Shaping a small helical binder to an L7Ae family protein

An arginine stood out on one helix of the target, a charged landmark beside a patch of hydrophobic side chains. The target was an L7Ae/L30e/S12e/Gadd45 family ribosomal protein from Bacillota, and the binder was a minibinder of 76 residues.

The target sequence was: MVNKIYSMIGIANRAGYLKVGETACVNAIKKNKAKIVLIADDASFNTKKKFVNMCNSKNIAFKIFGKKDEIGYSIGKSSISILAVCNNEFLNGFLKLFDGVSPENN

The starting design was: SKEVVRKIIQEVARALLEAPDDPEAWEEAIQRVVAELVRRGVSPEDIREAVRLVREDMERLLEIFEEEEEEEEEEQ

Here is the predicted structure of the unmutated complex.
């Protein structure tokens, strides 16, 4: 189950469904393109607080999941603390993967 | 083309999300999408590239997490 989440992150990135990194995610949230924001479990407190507050302000769902090194690896980068899913159809199937991992905050 | 490859990956992603969490089910899902794309006349080169990229992501993550390989059970 956990491996499928990381695999689907990699595949979603190739499909063009993701915005990756803080700058891209801030823009996606501000433009209402972000459907869900994924925040690494080991992201800094300040990063988590920033994105949780932004998501709550915009009424955008978020999940806290994974390690930033593993998230980065799944998309061919070194370390990624934050990403946004920007496609509704993908989002619906993706969210089901979290049912057995973390009862999420929203 | 890159756009066609990306669209193929989108179709594969949808099928994988619907599939049971089982490598054999994932392979069946990929092959079902491939068969439909072939039937629709989609470029074989684009199909191969899309499938290669999807499998690369799946295999790379399996290496990290040390999951048991289904293929080892079929090998000697």
């Amino acid at each position: 189950m956990v491996n499928k989440i990381y695999s689907m992150i990699g595949i979603a990135n190739r499909a063009g469904y993701l915005k990756v990194g803080e700058t891209a995610c801030v823009n996606a949230i501000k433009k209402n393109k972000a459907k869900i924001v994924l925040i690494a479990d080991d992201a800094s407190f300040n990063t988590k607080k920033k994105f949780v507050n932004m998501c709550n302000s915009k009424n955008i769902a978020f999940k806290i999941f994974g390690k930033k090194d593993e998230i980065g690896y799944s998309i061919g980068k070194s370390s990624i603390s934050i990403l946004a899913v920007c496609n509704n159809e993908f989002l619906n199937g993706f969210l089901k993967l979290f049912d057995g991992v973390s009862p999420e905050n929203n | 083309s890159k756009e066609v490859v990306r669209k193929i990956i989108q179709e594969v992603a949808r099928a994988l999300l619907e599939a049971p969490d089982d490598p054999e089910a994932w392979e069946e899902a990929i092959q079902r999408v491939v068969a439909e794309l072939v039937r629709r006349g989609v470029s074989p080169e684009d199909i191969r590239e899309a499938v290669r990229l999807v499998r690369e992501d799946m295999e790379r993550l399996l290496e990290i997490f040390e999951e048991e390989e289904e293929e080892e059970e079929e090998e000697q």

Every structure and effect described here came from a predictive model rather than an experiment, and real binding may differ.

That arginine was target Arg14, and it formed salt bridges with Glu56 and Asp57 on the binder's third helix. The binder's first helix lay along target Met8, Ala15, Tyr17 and Phe90. Each variant carried replacements in the binder and was compared with the reference, the best design up to that point.

We begin with A13L, L62E, I64L and E67R. Binder Ala13 only grazed target Met8, Ile11 and Phe90, Leu62 grazed Asn3, Ile64 rested on Tyr73, and Glu67 had no steady partner. Predicted affinity was higher, and this variant became the reference. Leu13 now packed against target Met8, Ile11, Ala12, Tyr17 and Phe90, while Leu64 stayed on Tyr73 and the other two made no lasting contact. Filling a hydrophobic hollow was the likeliest explanation, though the replacements were not tested separately.

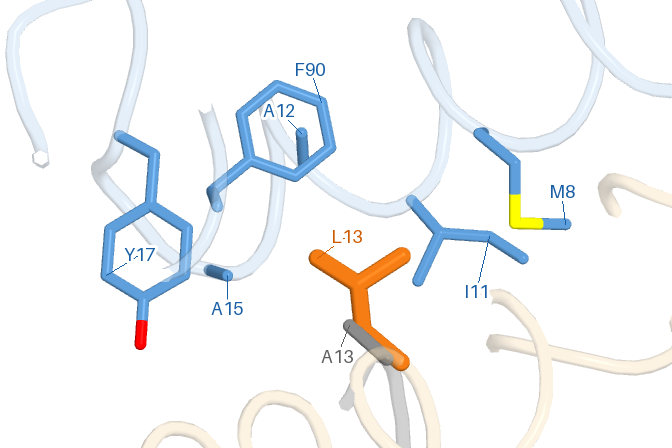
A13L, with the old side chain in gray, the new one in orange, and target residues including Met8, Ile11, Tyr17 and Phe90 in blue. Throughout, dashed lines are the polar contacts of just the one model drawn; the text follows the consensus of the predictions, so the two can differ.

Next came L16W and L53M. Binder Leu16 touched target Met8 and made a backbone hydrogen bond to Lys4, and Leu53 leaned on target Arg14. The variant was predicted to bind far worse and was dropped. Trp16 reached target Leu97, but the pose shifted, Met53 hardly met the arginine, and the backbone bonds to Lys4 disappeared. The large ring may have pushed the binder out of register.

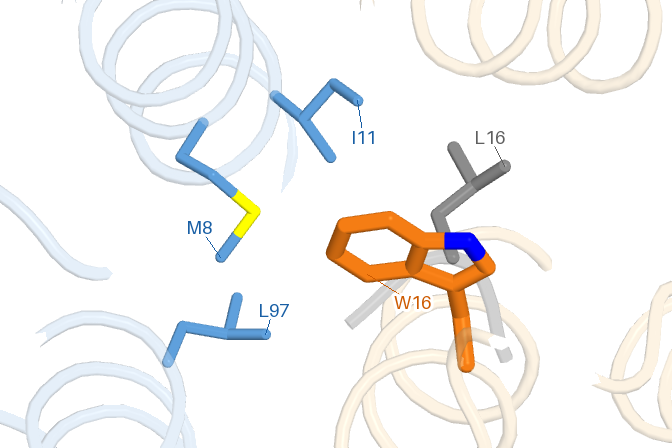
L16W beside target Met8, Ile11 and Leu97.

Another variant paired Q10R with L61G. Binder Gln10 hydrogen-bonded to the backbone of target Ala15 and packed on Ala15 and Tyr17, while Leu61 covered Tyr6, Ser7, Tyr73 and Ser74. The predicted effect was positive, and both were carried forward. Arg10 kept the glutamine's contacts, Gly61 gave up most of the leucine's, and binder Asp57 settled against target Gly10 and Ile11. Removing bulk perhaps let the third helix sit closer.

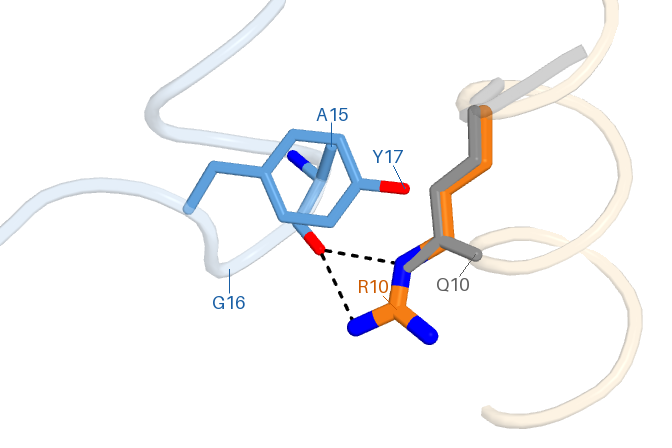
Q10R near target Ala15, Gly16 and Tyr17.

Then came R10K, L13F, D57E and R60E. Binder Arg10 held target Ala15, Leu13 filled the hollow, Asp57 paired with target Arg14, and Arg60 bonded to the backbone of Tyr73. Predicted affinity was much lower, so the reference stood. Lys10 left Ala15 for a salt bridge with target Glu89, and Phe13 moved from Ala12 and Tyr17 toward Gly93 and Phe94. Glu57 kept its salt bridge, but Glu60 lost the backbone bond. The new contacts apparently did not compensate for those surrendered.

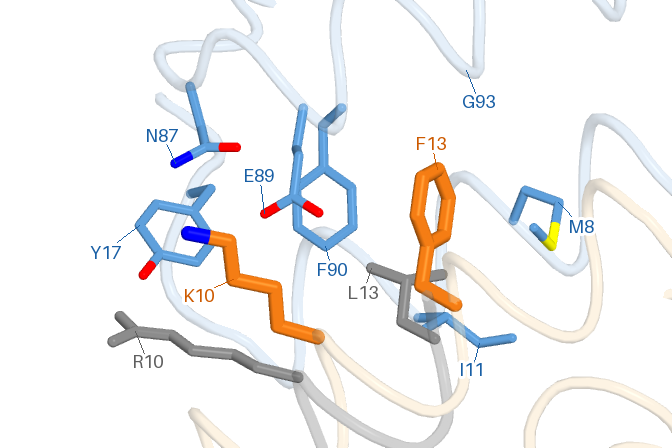
L13F and R10K among target Met8, Ile11, Tyr17, Glu89 and Phe90.

What about E62N and R67W? In the reference, binder Glu62 hydrogen-bonded to target Asn3, and Arg67 brushed Tyr73. Predicted affinity was essentially unchanged, and neither was kept. Asn62 lost the bond and Trp67 found no stable partner, suggesting that these peripheral positions contributed little.

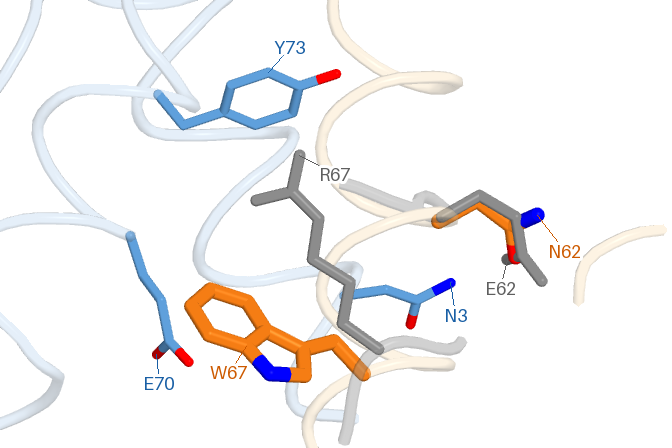
E62N and R67W with target Asn3, Glu70 and Tyr73.

V54Q and E63D followed. Binder Val54 packed on target Ile11, and Glu63 both rested on and hydrogen-bonded to Tyr73. The predicted effect was strongly negative, and the pair was discarded. Gln54 still touched Ile11, while Asp63 kept the bond but lost the packing. A polar amide against a hydrophobic side chain could have been costly, although these modest contact changes did not fully explain the drop.

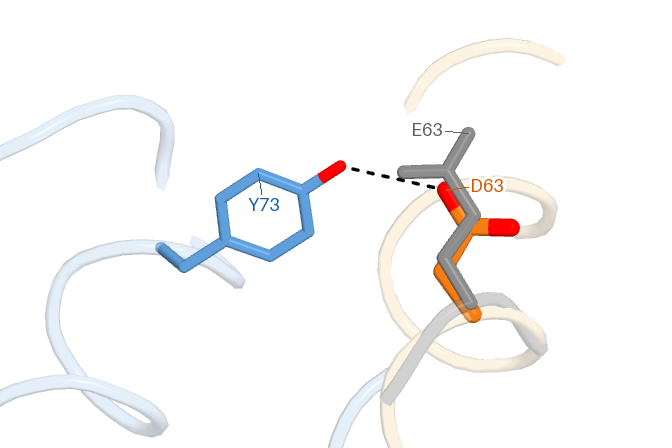
E63D next to target Tyr73.

We turn to W26M and M58L. Binder Trp26, on the second helix, lay against target Lys4, and Met58 skimmed Ser7 and Ile11. This variant was predicted to bind better and became the reference. Met26 stayed on Lys4, Leu58 packed on Ile11, and the backbones of binder residues 57 and 58 both hydrogen-bonded to target Ser7. The branched leucine may have seated the helix more snugly, though Met26 could have shared the credit.

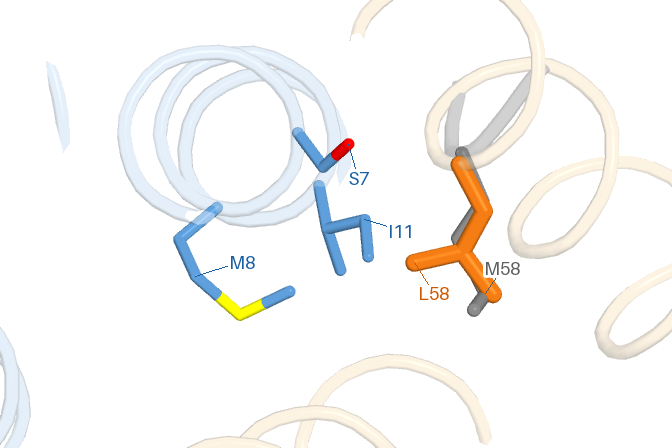
M58L with target Ser7, Met8 and Ile11.

L17M was then combined with E71R. Binder Leu17 sat on target Met8, Phe90 and Gly93, and Glu71 was only in glancing contact with Lys67. The predicted effect was neutral, leaving the reference in place. Met17 extended to target Phe94 and Leu97, and Arg71 paired with Glu70 while approaching the like-charged Lys67. Binder Leu58 meanwhile slipped off Ile11, so gains and losses may have cancelled.

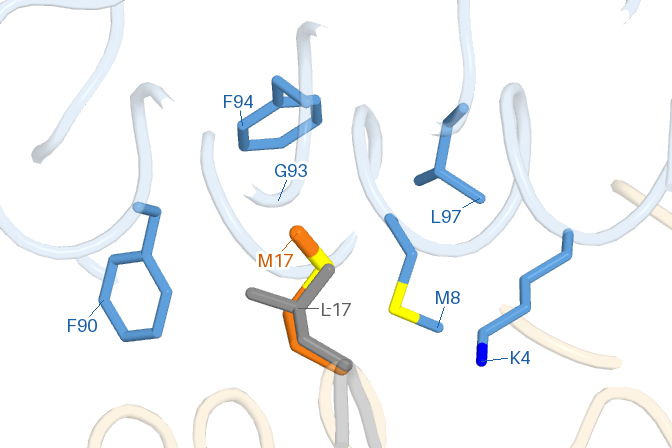
L17M amid target Met8, Phe90, Gly93, Phe94 and Leu97.

E71R was also tried with R14A, which replaced the binder's own Arg14, the salt-bridge partner of target Glu89. Predicted affinity stayed about level, and the variant was not adopted. Neither new residue made a steady contact. The bridge seemed dispensable, as exposed ion pairs often are when water competes for the charges.

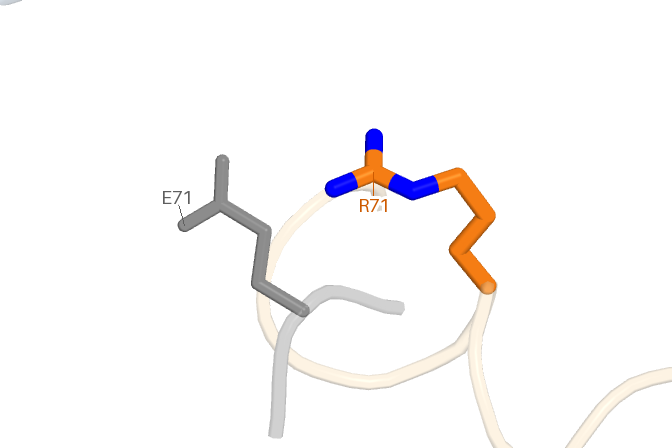
E71R, with the old binder laid onto the new pose and no target residue close enough to be drawn.

Now consider L17M with F65G. Binder Leu17 occupied the patch around target Phe90, and Phe65 rested on Asn3. The variant was predicted to bind about as well as the reference, which was retained. Met17 again reached Phe94 and Leu97, while Gly65 only brushed Val2 and Asn3. The aromatic ring probably added little, unless the methionine masked its loss.

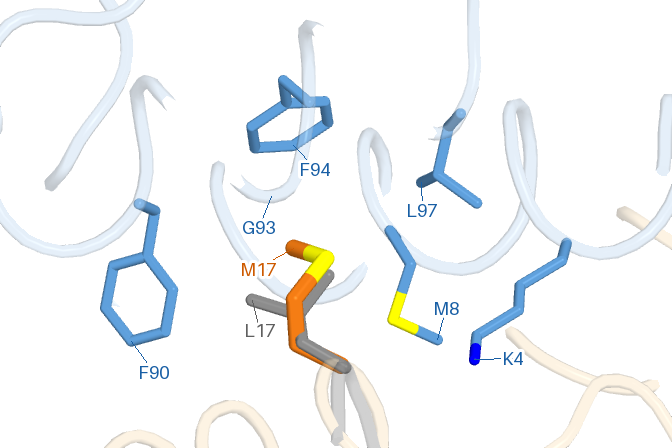
L17M facing target Met8, Phe90, Phe94 and Leu97.

E56Q and D57E altered both acidic partners of target Arg14. Binder Asp57 also packed on target Gly10 and Ile11 and hydrogen-bonded to the Ile11 backbone. Predicted affinity was far lower, and both were rejected. Gln56 offered the arginine only a neutral hydrogen bond, and Glu57 kept its salt bridge but lost the bond to Ile11. This spot probably preferred paired negative charges, with a short side chain where the helices came close.

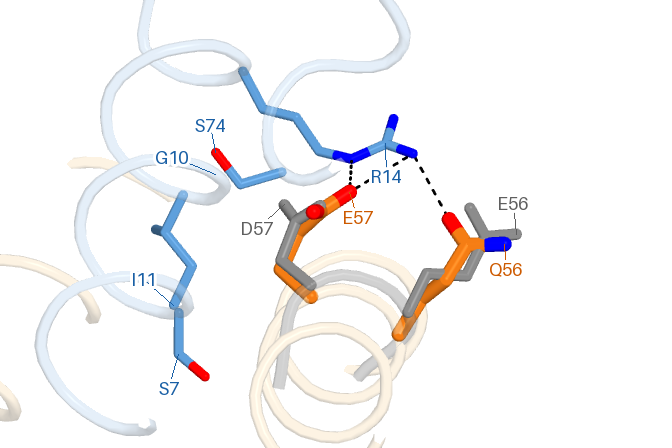
D57E and E56Q around target Ser7, Gly10, Ile11 and Arg14.

The next pair was R14H and D21N. Binder Arg14 bridged to target Glu89, while Asp21, in a loop, bonded to the Met1 backbone and touched Met1 and Lys4. There was little predicted effect, and the reference remained. His14 hydrogen-bonded to target Tyr17 and lay against Glu89, and Asn21 retained only Lys4. Again, the bridge to Glu89 looked optional.

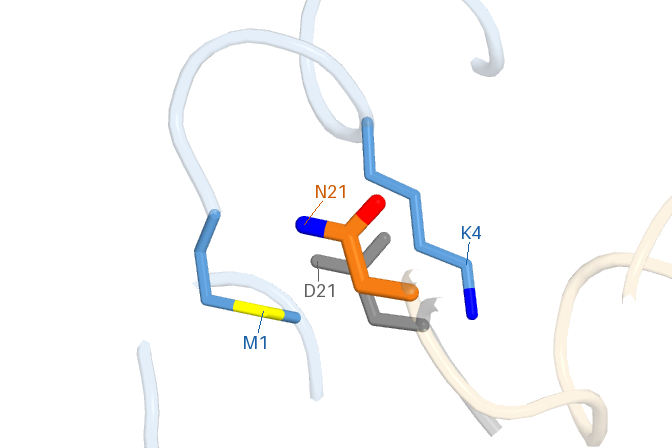
D21N near target Met1 and Lys4.

R10K, L16K, M26R and D57E were made together. Binder Arg10 had held target Ala15, Leu16 had touched Met8 and Lys4, Met26 had lain on Lys4, and Asp57 had engaged Arg14. This variant was predicted to bind much worse and was set aside. No reliable pose emerged, so its contacts could not be read. Positive charges near target Lys4 were plausible culprits, as was Glu57, which had accompanied both earlier large drops involving that position.

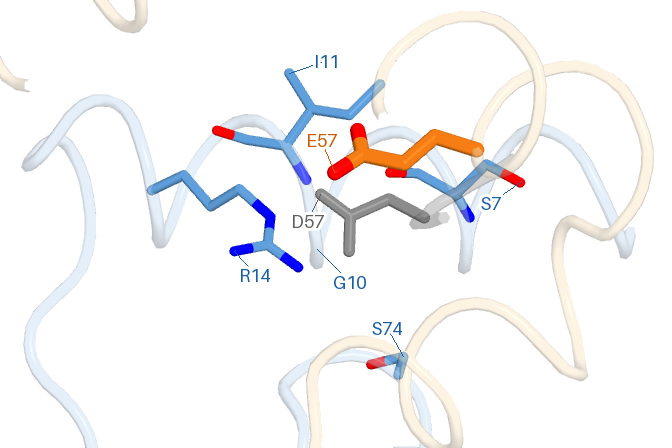
D57E with target Ser7, Gly10, Ile11 and Arg14, the variant laid onto the earlier design's pose.

L58Y and L64W introduced aromatic rings. Binder Leu58 had packed on target Ile11, and Leu64 on Tyr6, Glu70 and Tyr73. The predicted effect was negative, so the leucines stayed. Tyr58 traded Ile11 for Ser7 and Met8, and Trp64 lost Tyr6. Hydrogen bonds from binder Asp57 to Ser7 and from Arg60 to Tyr73 also vanished, suggesting that the rings crowded the helix.

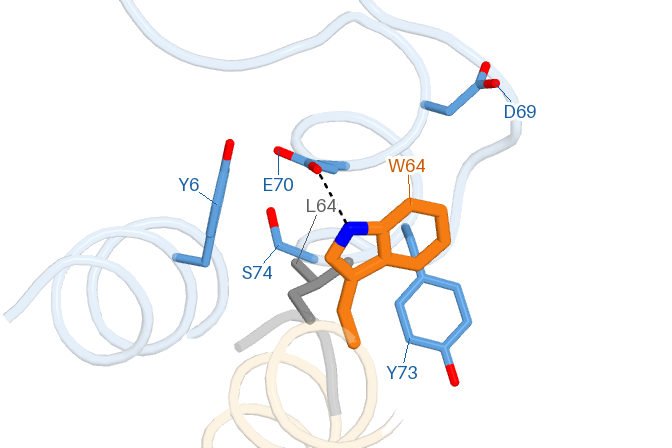
L64W beside target Tyr6, Glu70, Tyr73 and Ser74.

Another combination was L13V, L53E, E62Q and E71F. Binder Leu13 filled the hollow, Leu53 leaned on target Arg14, Glu62 bonded to Asn3, and Glu71 grazed Lys67. Predicted affinity was sharply lower, and none was retained. The binder could not be placed with confidence. Valine may have underfilled the hollow, and it also suits helices poorly, but the cause could not be isolated.

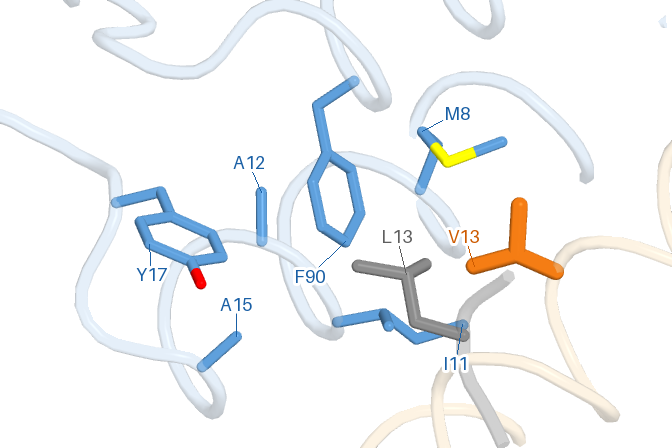
L13V with target Met8, Ile11, Ala12, Tyr17 and Phe90.

Then there were L16K, V54A, F65Y and E71R. Binder Leu16 covered target Met8, Val54 covered Ile11, Phe65 touched Asn3, and Glu71 scarcely reached Lys67. The predicted effect was heavily negative, and the reference held. Here too the pose was uncertain. Since other variants had tolerated changes at 65 and 71, lost hydrophobic packing at 16 or 54 seemed the likelier reason.

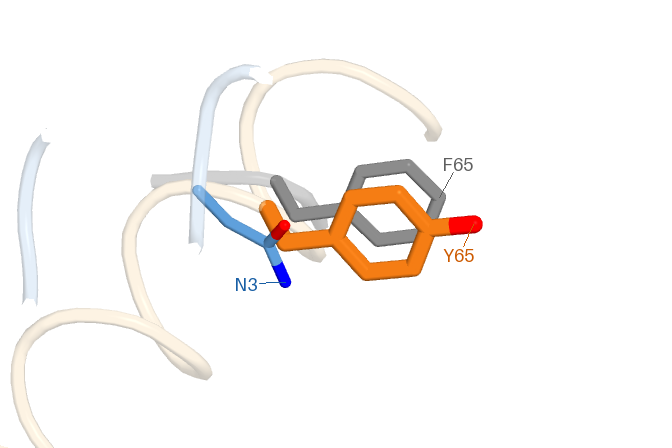
F65Y next to target Asn3.

L17M was also paired with E62R. Binder Leu17 lay on target Met8, Phe90 and Gly93, and Glu62 bonded to Asn3. Predicted affinity hardly moved, and neither was adopted. Met17 added target Leu97, while Arg62 merely skimmed Ser7. Leucine and methionine appeared interchangeable at 17.

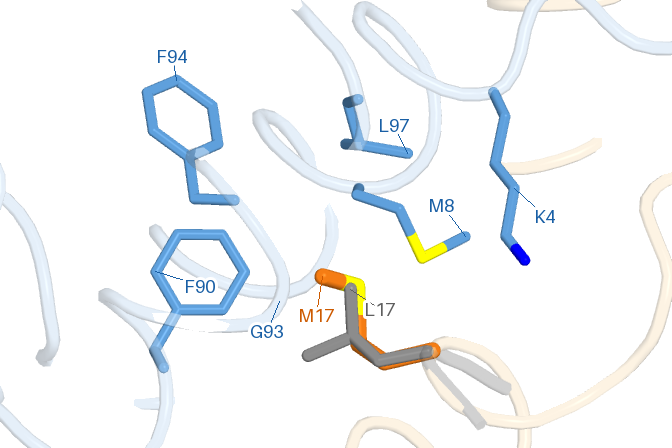
L17M against target Met8, Phe90, Gly93 and Leu97.

The best design overall was the reference established by W26M and M58L, which also carried A13L, L62E, I64L, E67R, Q10R and L61G. It was predicted to bind far better than the starting design, with a confidently modelled interface.

Its sequence was: SKEVVRKIIREVLRALLEAPDDPEAMEEAIQRVVAELVRRGVSPEDIREAVRLVREDLERGEELFEREEEEEEEEQ

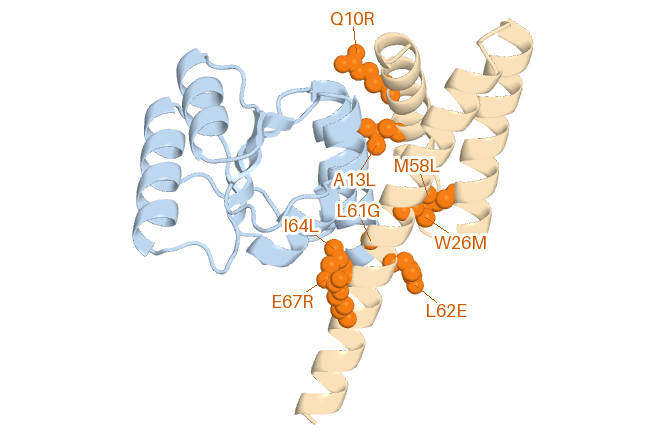
The whole final complex, with the target in pale blue, the binder in pale orange, and side chains that differ from the start as orange spheres.

So what did this target want? The predictions favored medium-sized hydrophobic side chains over target Met8, Ile11 and Phe90: leucine at binder positions 13, 16 and 58, leucine or methionine at 17, and valine at 54. They favored Leu53, Glu56 and the short Asp57 around target Arg14, and Arg10 at the Ala15 backbone. Near target Tyr73, the preferred design had Arg60, Glu63 and Leu64, with glycine at 61. Binder positions 14, 21, 62, 65, 67 and 71 looked more forgiving.

Because replacements came in groups, the cautions are inferences. The predictions argued against large rings at binder positions 13, 16, 58 and 64, smaller or polar side chains at the central hydrophobic positions, added positive charge near target Lys4, and lengthening Asp57. They favored a close fit between helices over simply reaching more of the target.